Researcher: The target is an AP endonuclease from Oscillospiraceae.

Target sequence: MSKITIKDTELDLDIYDADENERVQTAINKAKDALTGTGGQSTAGNIRDACHAVFECFNTIFGEGTDRKIFGDKCNLRDAMQAVFQLCNAVQGQRAEFEAETQQFMQKYSPNRATRRAKTEKK

Starting minibinder: MSKMEKLEKKMKKLEKELEKVLKEFSKTQDELKKGEDPIAKAIELLYLLFEILSIGMQMIDVQKEMEALAA

In silico complex, binder last:
């Protein structure tokens, strides 16, 4: 079970668990759809709608009430963006750890291969 | 085309998509930094973060399928 930190909140996420992976993919698709509909309102309205898309994303992945743990009572676009950025980094980190573990296993069972995989830029 | 070859092609396509999204993210950051329509650009950056996350999840799915075939 992998721990991740979003803003100042510690959460559990394992993207290789089937149910958690499905919740993350569902949450992403819903958030993208909501953000596509954002616009044509007051500035505050657009900020509110964008933040609510993010709040719903975290609640879908981690359970109801998660948005309050991370964001409190504030509807701040910078905070929402920071949280999503941190989620991106956490997912990429778990992917990189899994790839490294798999590569170590393959090297152990391939005695005549001295293969170094060039690391691609990931953000 | 074999199943593994299809997965390798899909991974390559995802890598290219990720590169394109990262370039668009950087461009939008520059536009925001110049003060061009800052709230709209920030929301655009947020959408791009979800695209980056989506591509990452798809890469994970491909990775899992490739490992299952190699077992």
């Amino acid at each position: 079970m992998s721990k991740i930190t979003i803003k100042d909140t510690e959460l559990d996420l394992d993207i290789y668990d089937a149910d958690e992976n499905e919740r993350v993919q569902t949450a992403i698709n819903k958030a993208k759809d909501a953000l596509t509909g954002t616009g044509g309102q007051s500035t505050a309205g657009n900020i509110r709608d964008a933040c609510h898309a993010v709040f719903e994303c975290f609640n879908t992945i981690f359970g109801e009430g998660t948005d309050r743990k991370i964001f409190g009572d504030k509807c701040n676009l910078r905070d929402a963006m920071q949280a999503v950025f941190q989620l991106c980094n956490a997912v990429q980190g778990q992917r990189a750890e899994f790839e490294a573990e798999t590569q170590q296993f393959m090297q152990k069972y391939s005695p005549n291969r001295a293969t170094r995989r060039a690391k691609t830029e990931k953000k | 085309m074999s199943k593994m070859e299809k997965l390798e092609k899909k991974m390559k396509k995802l890598e290219k998509e990720l590169e394109k999204v990262l370039k668009e993210f950087s461009k939008t950051q520059d536009e925001l930094k110049k003060g061009e329509d800052p709230i709209a650009k920030a929301i655009e950056l947020l959408y791009l973060l979800f695209e980056i996350l989506s591509i990452g999840m798809q890469m994970i799915d491909v990775q899992k399928e490739m490992e299952a075939l190699a077992a």

Modeller: All structures here are computed, so every binding effect is a prediction rather than a measurement.

Researcher: What do the binder replacements L46->I and L53->I do?

Modeller: They are predicted to be neutral, so the starting sequence remains the running best. Both sit on the binder's second helix. Isoleucine 46 keeps target L35 and M81 but exchanges V54 and V84 for L77, while isoleucine 53 meets the same four residues as leucine. Both sites stay hydrophobic.

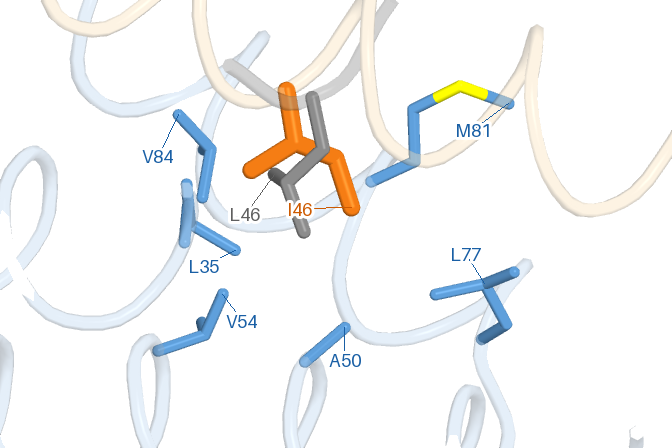
Binder L46->I among target L35, V54, L77 and M81, with the old side chain gray, the new one orange and target residues blue. Dashes in these pictures mark polar contacts in a single prediction; a bond that most other predictions lack is treated as absent in the text.

Researcher: What about A42->L, L46->F and E67->L?

Modeller: That design is a poorer predicted binder. Binder position 42 shifts from target M81 to L77, and 67 stays against target F98. The ring at 46 reaches target A50, L77 and A80, while binder I43 loses the first two. The enlarged side chains may crowd their neighbor.

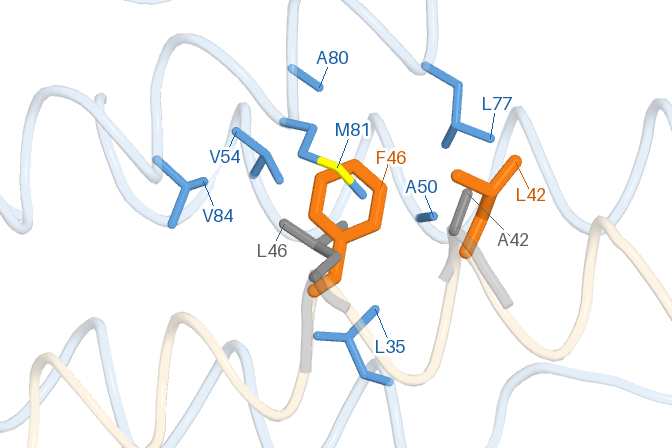
Binder L46->F and A42->L near target A50, L77, A80 and M81.

Researcher: And Q29->M, L32->Y and L46->I?

Modeller: Together they are predicted to be beneficial, and all three enter the running best. On the binder's first helix, tyrosine 32 reaches target M81, where leucine had no steady contact; position 29 still has none. Isoleucine 46 repeats its earlier exchange. The tyrosine's added packing is a plausible cause, though it is not isolated.

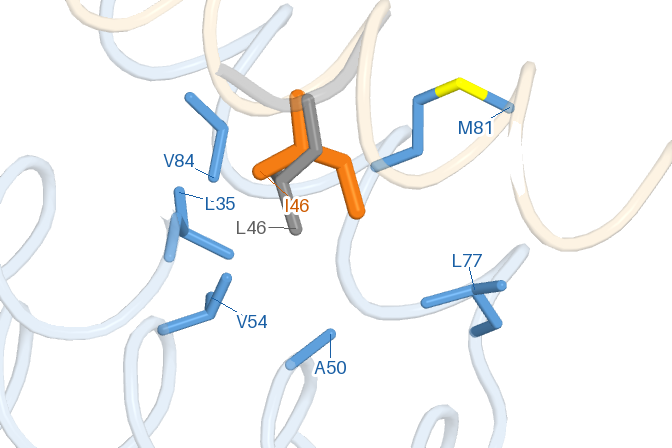
Binder L46->I beside target L35, V54, L77, M81 and V84.

Researcher: How do S54->E and K64->I fare?

Modeller: They give a better predicted binder and are carried forward. Serine 54 only grazed target I28 and K32; the longer, negatively charged glutamate rests against the first and forms a salt bridge with the second. Isoleucine 64 keeps lysine's contact with target Y16, offering that ring an uncharged surface. Either could contribute.

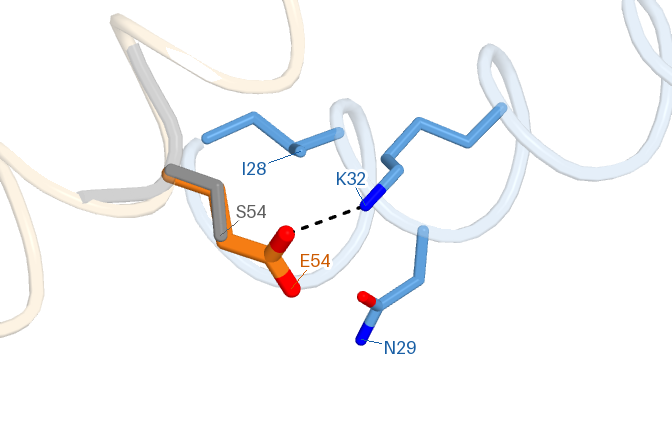
Binder S54->E with target I28, N29 and K32.

Researcher: What happens with I39->V and I46->K?

Modeller: The pair is predicted to be strongly deleterious. Valine 39 loses target T43. Lysine 46 leaves target L35 and hydrogen-bonds to the backbone of L77, but sits among nonpolar V54, A80 and M81. Burying a charge there probably costs more than the bond returns.

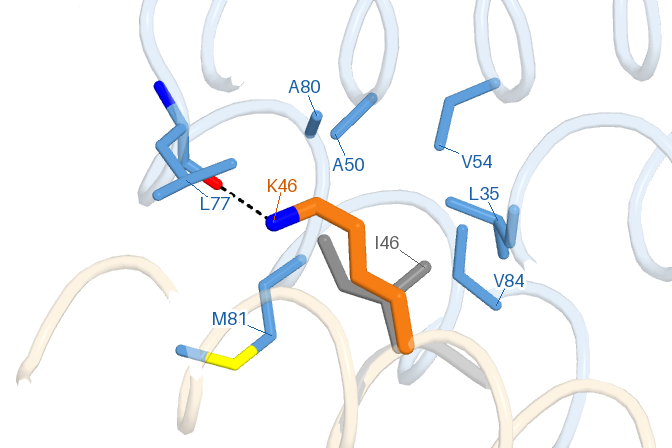
Binder I46->K amid target V54, L77, A80 and M81.

Researcher: And I46->V with L49->F?

Modeller: This is a poorer predicted binder. The shorter valine loses target L77, while phenylalanine meets the same target V84, F85 and C88 as leucine. Binder Q63 also loses target R95. Thinner packing at 46 or excess bulk at 49 could be responsible.

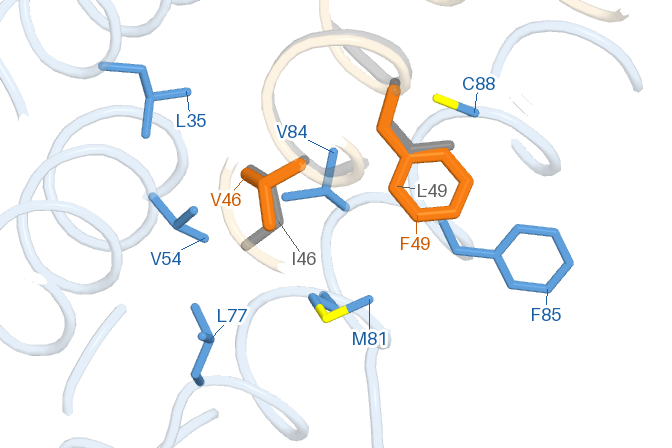
Binder I46->V and L49->F near target L77, M81, V84 and F85.

Researcher: What comes of Y47->T and F50->A?

Modeller: They are predicted to be deleterious. Binder F50 lay against target I28, A31, K32, L35, V54, C57 and V84, whereas alanine only brushes I28 and K32. Binder Y47 covered target K32 and L35; threonine scarcely reaches L35. Removing both rings probably leaves this largely hydrophobic surface underfilled.

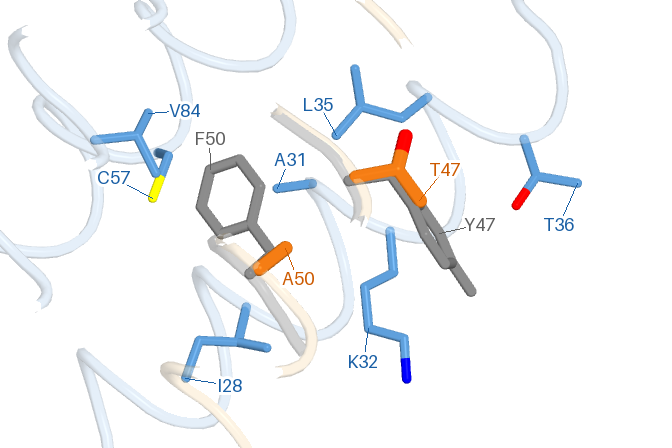
Binder F50->A and Y47->T facing target I28, A31, K32 and L35.

Researcher: Suppose Y47->T comes with I39->L and L49->N instead?

Modeller: The result is again a poorer predicted binder. Threonine gives up the tyrosine's packing, and leucine 39 loses target L77. Asparagine 49 still meets target V84, F85 and C88, but its polar amide probably suits them less well. Keeping the same neighbors need not preserve an interaction's value.

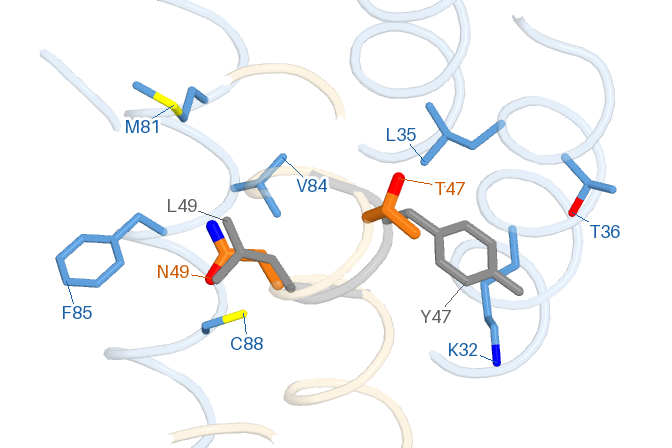
Binder L49->N and Y47->T with target K32, L35, V84 and F85.

Researcher: What about I39->V, L49->M and M57->E?

Modeller: The combination is predicted to be neutral and is not kept. Methionine 49 adds target M81. Glutamate 57 loses target V24 but hydrogen-bonds to N21 and Q25, while lost packing elsewhere may offset these gains. Valine 39 again loses target T43; its tolerance here points to lysine 46 in the earlier large drop.

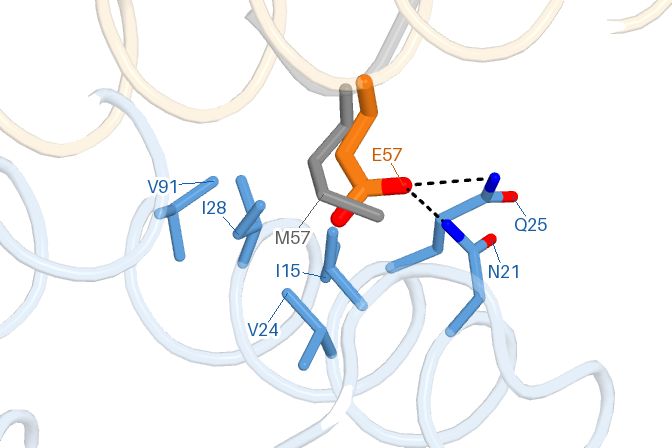
Binder M57->E beside target I15, N21, V24 and Q25.

Researcher: How does a design with Y32->F, F50->V and I64->G compare?

Modeller: It is a poorer predicted binder. Valine 50 keeps target I28, A31 and K32 but falls short of L35, V54, C57 and V84. Phenylalanine 32 loses target M81, and glycine 64, lacking a side chain, loses target Y16. All three remove packing, so the cost may be shared.

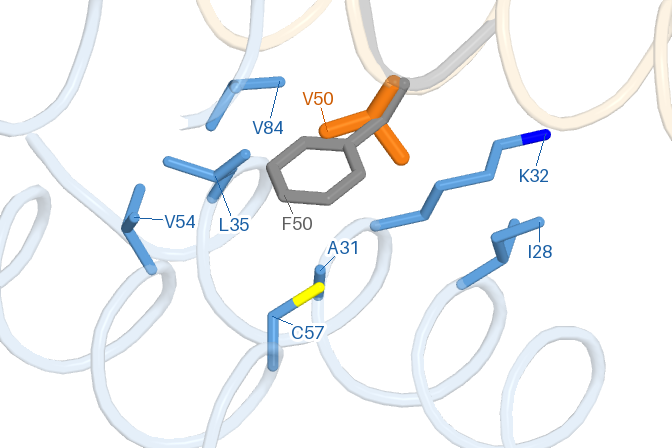
Binder F50->V among target I28, A31, K32, L35 and V84.

Researcher: And E51->D, D61->L and I64->K?

Modeller: These are predicted to be deleterious. Aspartate 51 turns a glancing contact with target K32 into a salt bridge, and lysine 64 trades packing against target Y16 for a bond to its backbone. Leucine 61, however, cannot keep the hydrogen bond to target Q25. The losses seem to outweigh the new polar contacts.

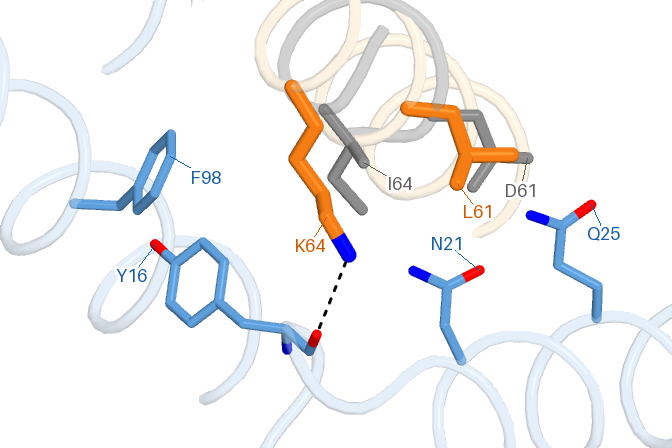
Binder D61->L and I64->K near target Y16, N21 and Q25.

Researcher: What do I39->L, Y47->F and M57->L change?

Modeller: Predicted binding is about the same, and the running best stands. Phenylalanine 47 retains target K32 and L35, suggesting that the ring matters more than the hydroxyl. Leucine 57 exchanges target N21 for I28, and leucine 39 loses target L77.

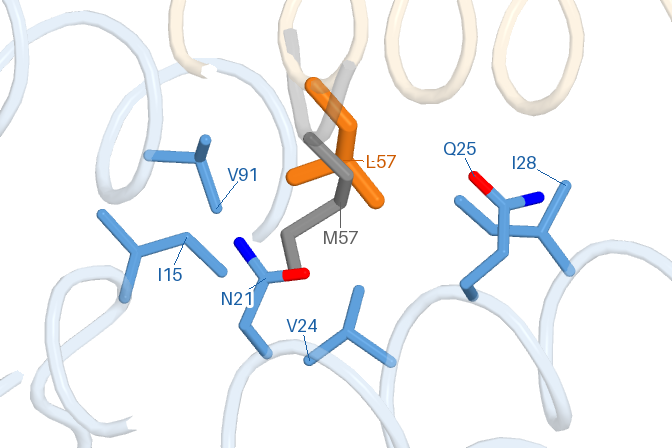
Binder M57->L with target I15, N21, V24, Q25 and I28.

Researcher: What about L45->F and E54->V?

Modeller: They make a poorer predicted binder. The ring at 45 meets only target M81, as leucine did. The binder's valine 54 keeps target I28 and adds N29 but forfeits the salt bridge to K32, a likely source of the decline.

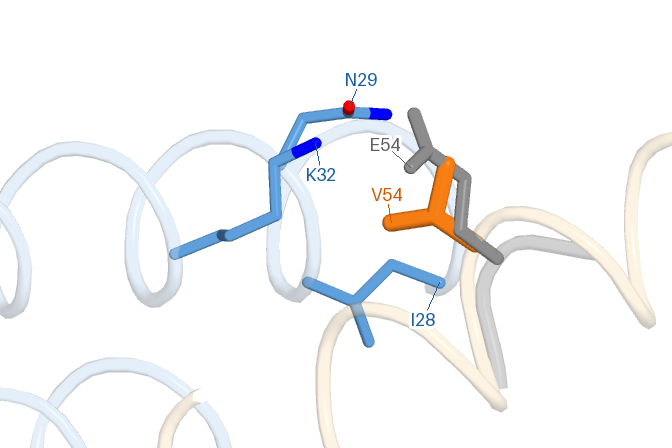
Binder E54->V beside target I28, N29 and K32.

Researcher: And L45->G, L49->M and G56->L?

Modeller: This set is predicted to be beneficial and joins the running best. Glycine 56 hardly reached target R95; leucine lies against V91, Q92 and R95. Glycine 45 gives up target M81, but binder M49, M29 and A42 now meet it, with M49 leaving target C88. The added packing at 56 may explain the gain, though the effects are not separated.

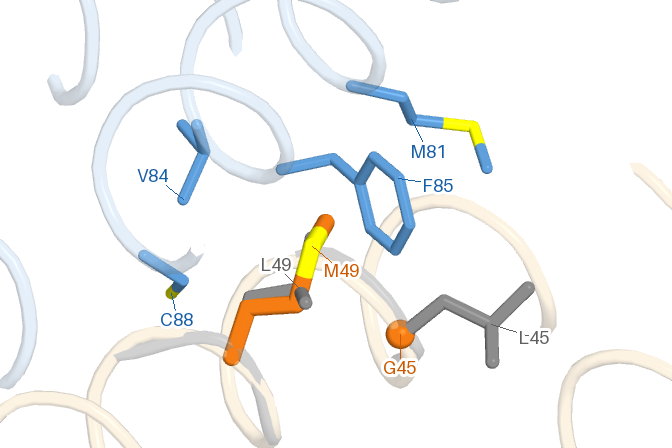
Binder L49->M and L45->G near target M81, V84, F85 and C88.

Researcher: How do Y32->N and Q63->M fare?

Modeller: The design is a poorer predicted binder. Asparagine 32 no longer reaches target M81. Methionine 63 keeps target R95 and F98 and adds E99, but lacks glutamine's hydrogen bond to Y16. Either loss could matter.

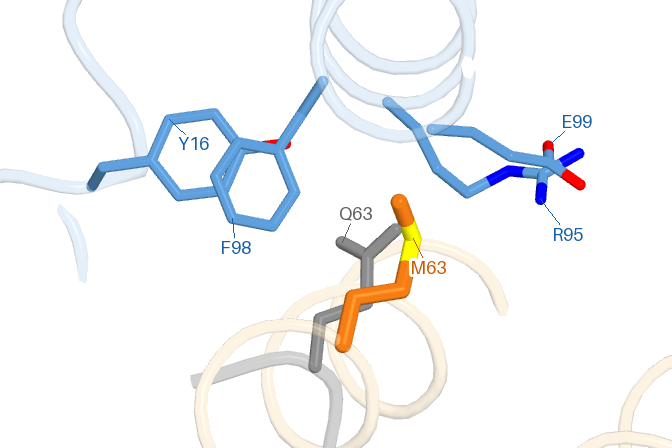
Binder Q63->M among target Y16, R95, F98 and E99.

Researcher: What happens with Y32->F, I39->V and E67->A?

Modeller: They are predicted to be neutral and are not carried forward. This time phenylalanine 32 holds target M81. Valine 39 swaps target L77 for T43, and alanine 67 still touches target F98, so glutamate's charge seems dispensable there. Binder D61 loses its bond to target Q25, suggesting that bond is not essential.

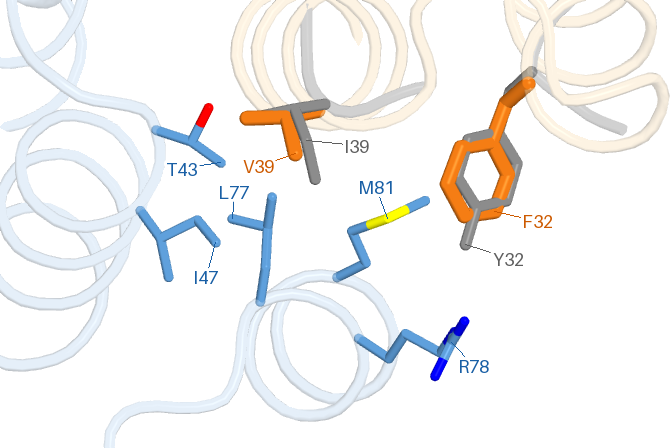
Binder I39->V and Y32->F with target T43, I47, L77 and M81.

Researcher: And F50->Y, I60->E and Q63->M?

Modeller: That is a far poorer predicted binder. Tyrosine 50 keeps phenylalanine's contacts but brings a hydroxyl into mostly nonpolar surroundings. Glutamate 60 gains a hydrogen bond to target Y16 and a salt bridge to R95, yet puts a charge where isoleucine packed against both and I15. Methionine 63 loses all of glutamine's steady contacts, and binder L56 loses target V91. Stripping water from the new polar groups may compound these losses.

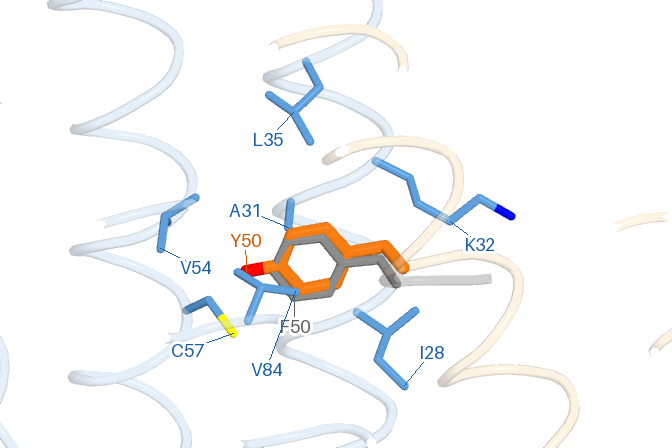
Binder F50->Y amid target I28, A31, L35, C57 and V84.

Researcher: Which design is best overall?

Modeller: The one carrying Q29->M, L32->Y, L45->G, L46->I, L49->M, S54->E, G56->L and K64->I. It is a far better predicted binder than the start, with a confidently modelled interface.

Final sequence: MSKMEKLEKKMKKLEKELEKVLKEFSKTMDEYKKGEDPIAKAIEGIYLMFEILEILMQMIDVQIEMEALAA

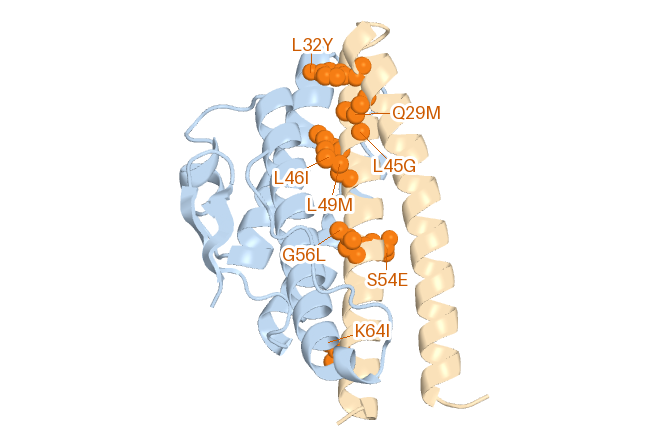
The final complex, with the target pale blue, the binder pale orange and side chains that differ from the start as orange spheres.

Researcher: What does this target want from a binder?

Modeller: The predictions favor a long hydrophobic face on the binder's second helix: isoleucine at 46, a ring at 47, methionine or leucine at 49, phenylalanine at 50, and aliphatic side chains at 43, 53, 56, 60 and 64. Around it, they favor an aromatic residue at 32 against target M81, glutamate at 54 pairing with target K32, and glutamine at 63 bonding to target Y16. Binder positions 39, 57 and 67 appear more tolerant.

They disfavor charge at binder 46 or 60, polar groups at 49 or 50, shrinking the rings at 47 and 50, and enlarging 42 and 46 together. Because the replacements come in groups, each preference for a single position remains an inference.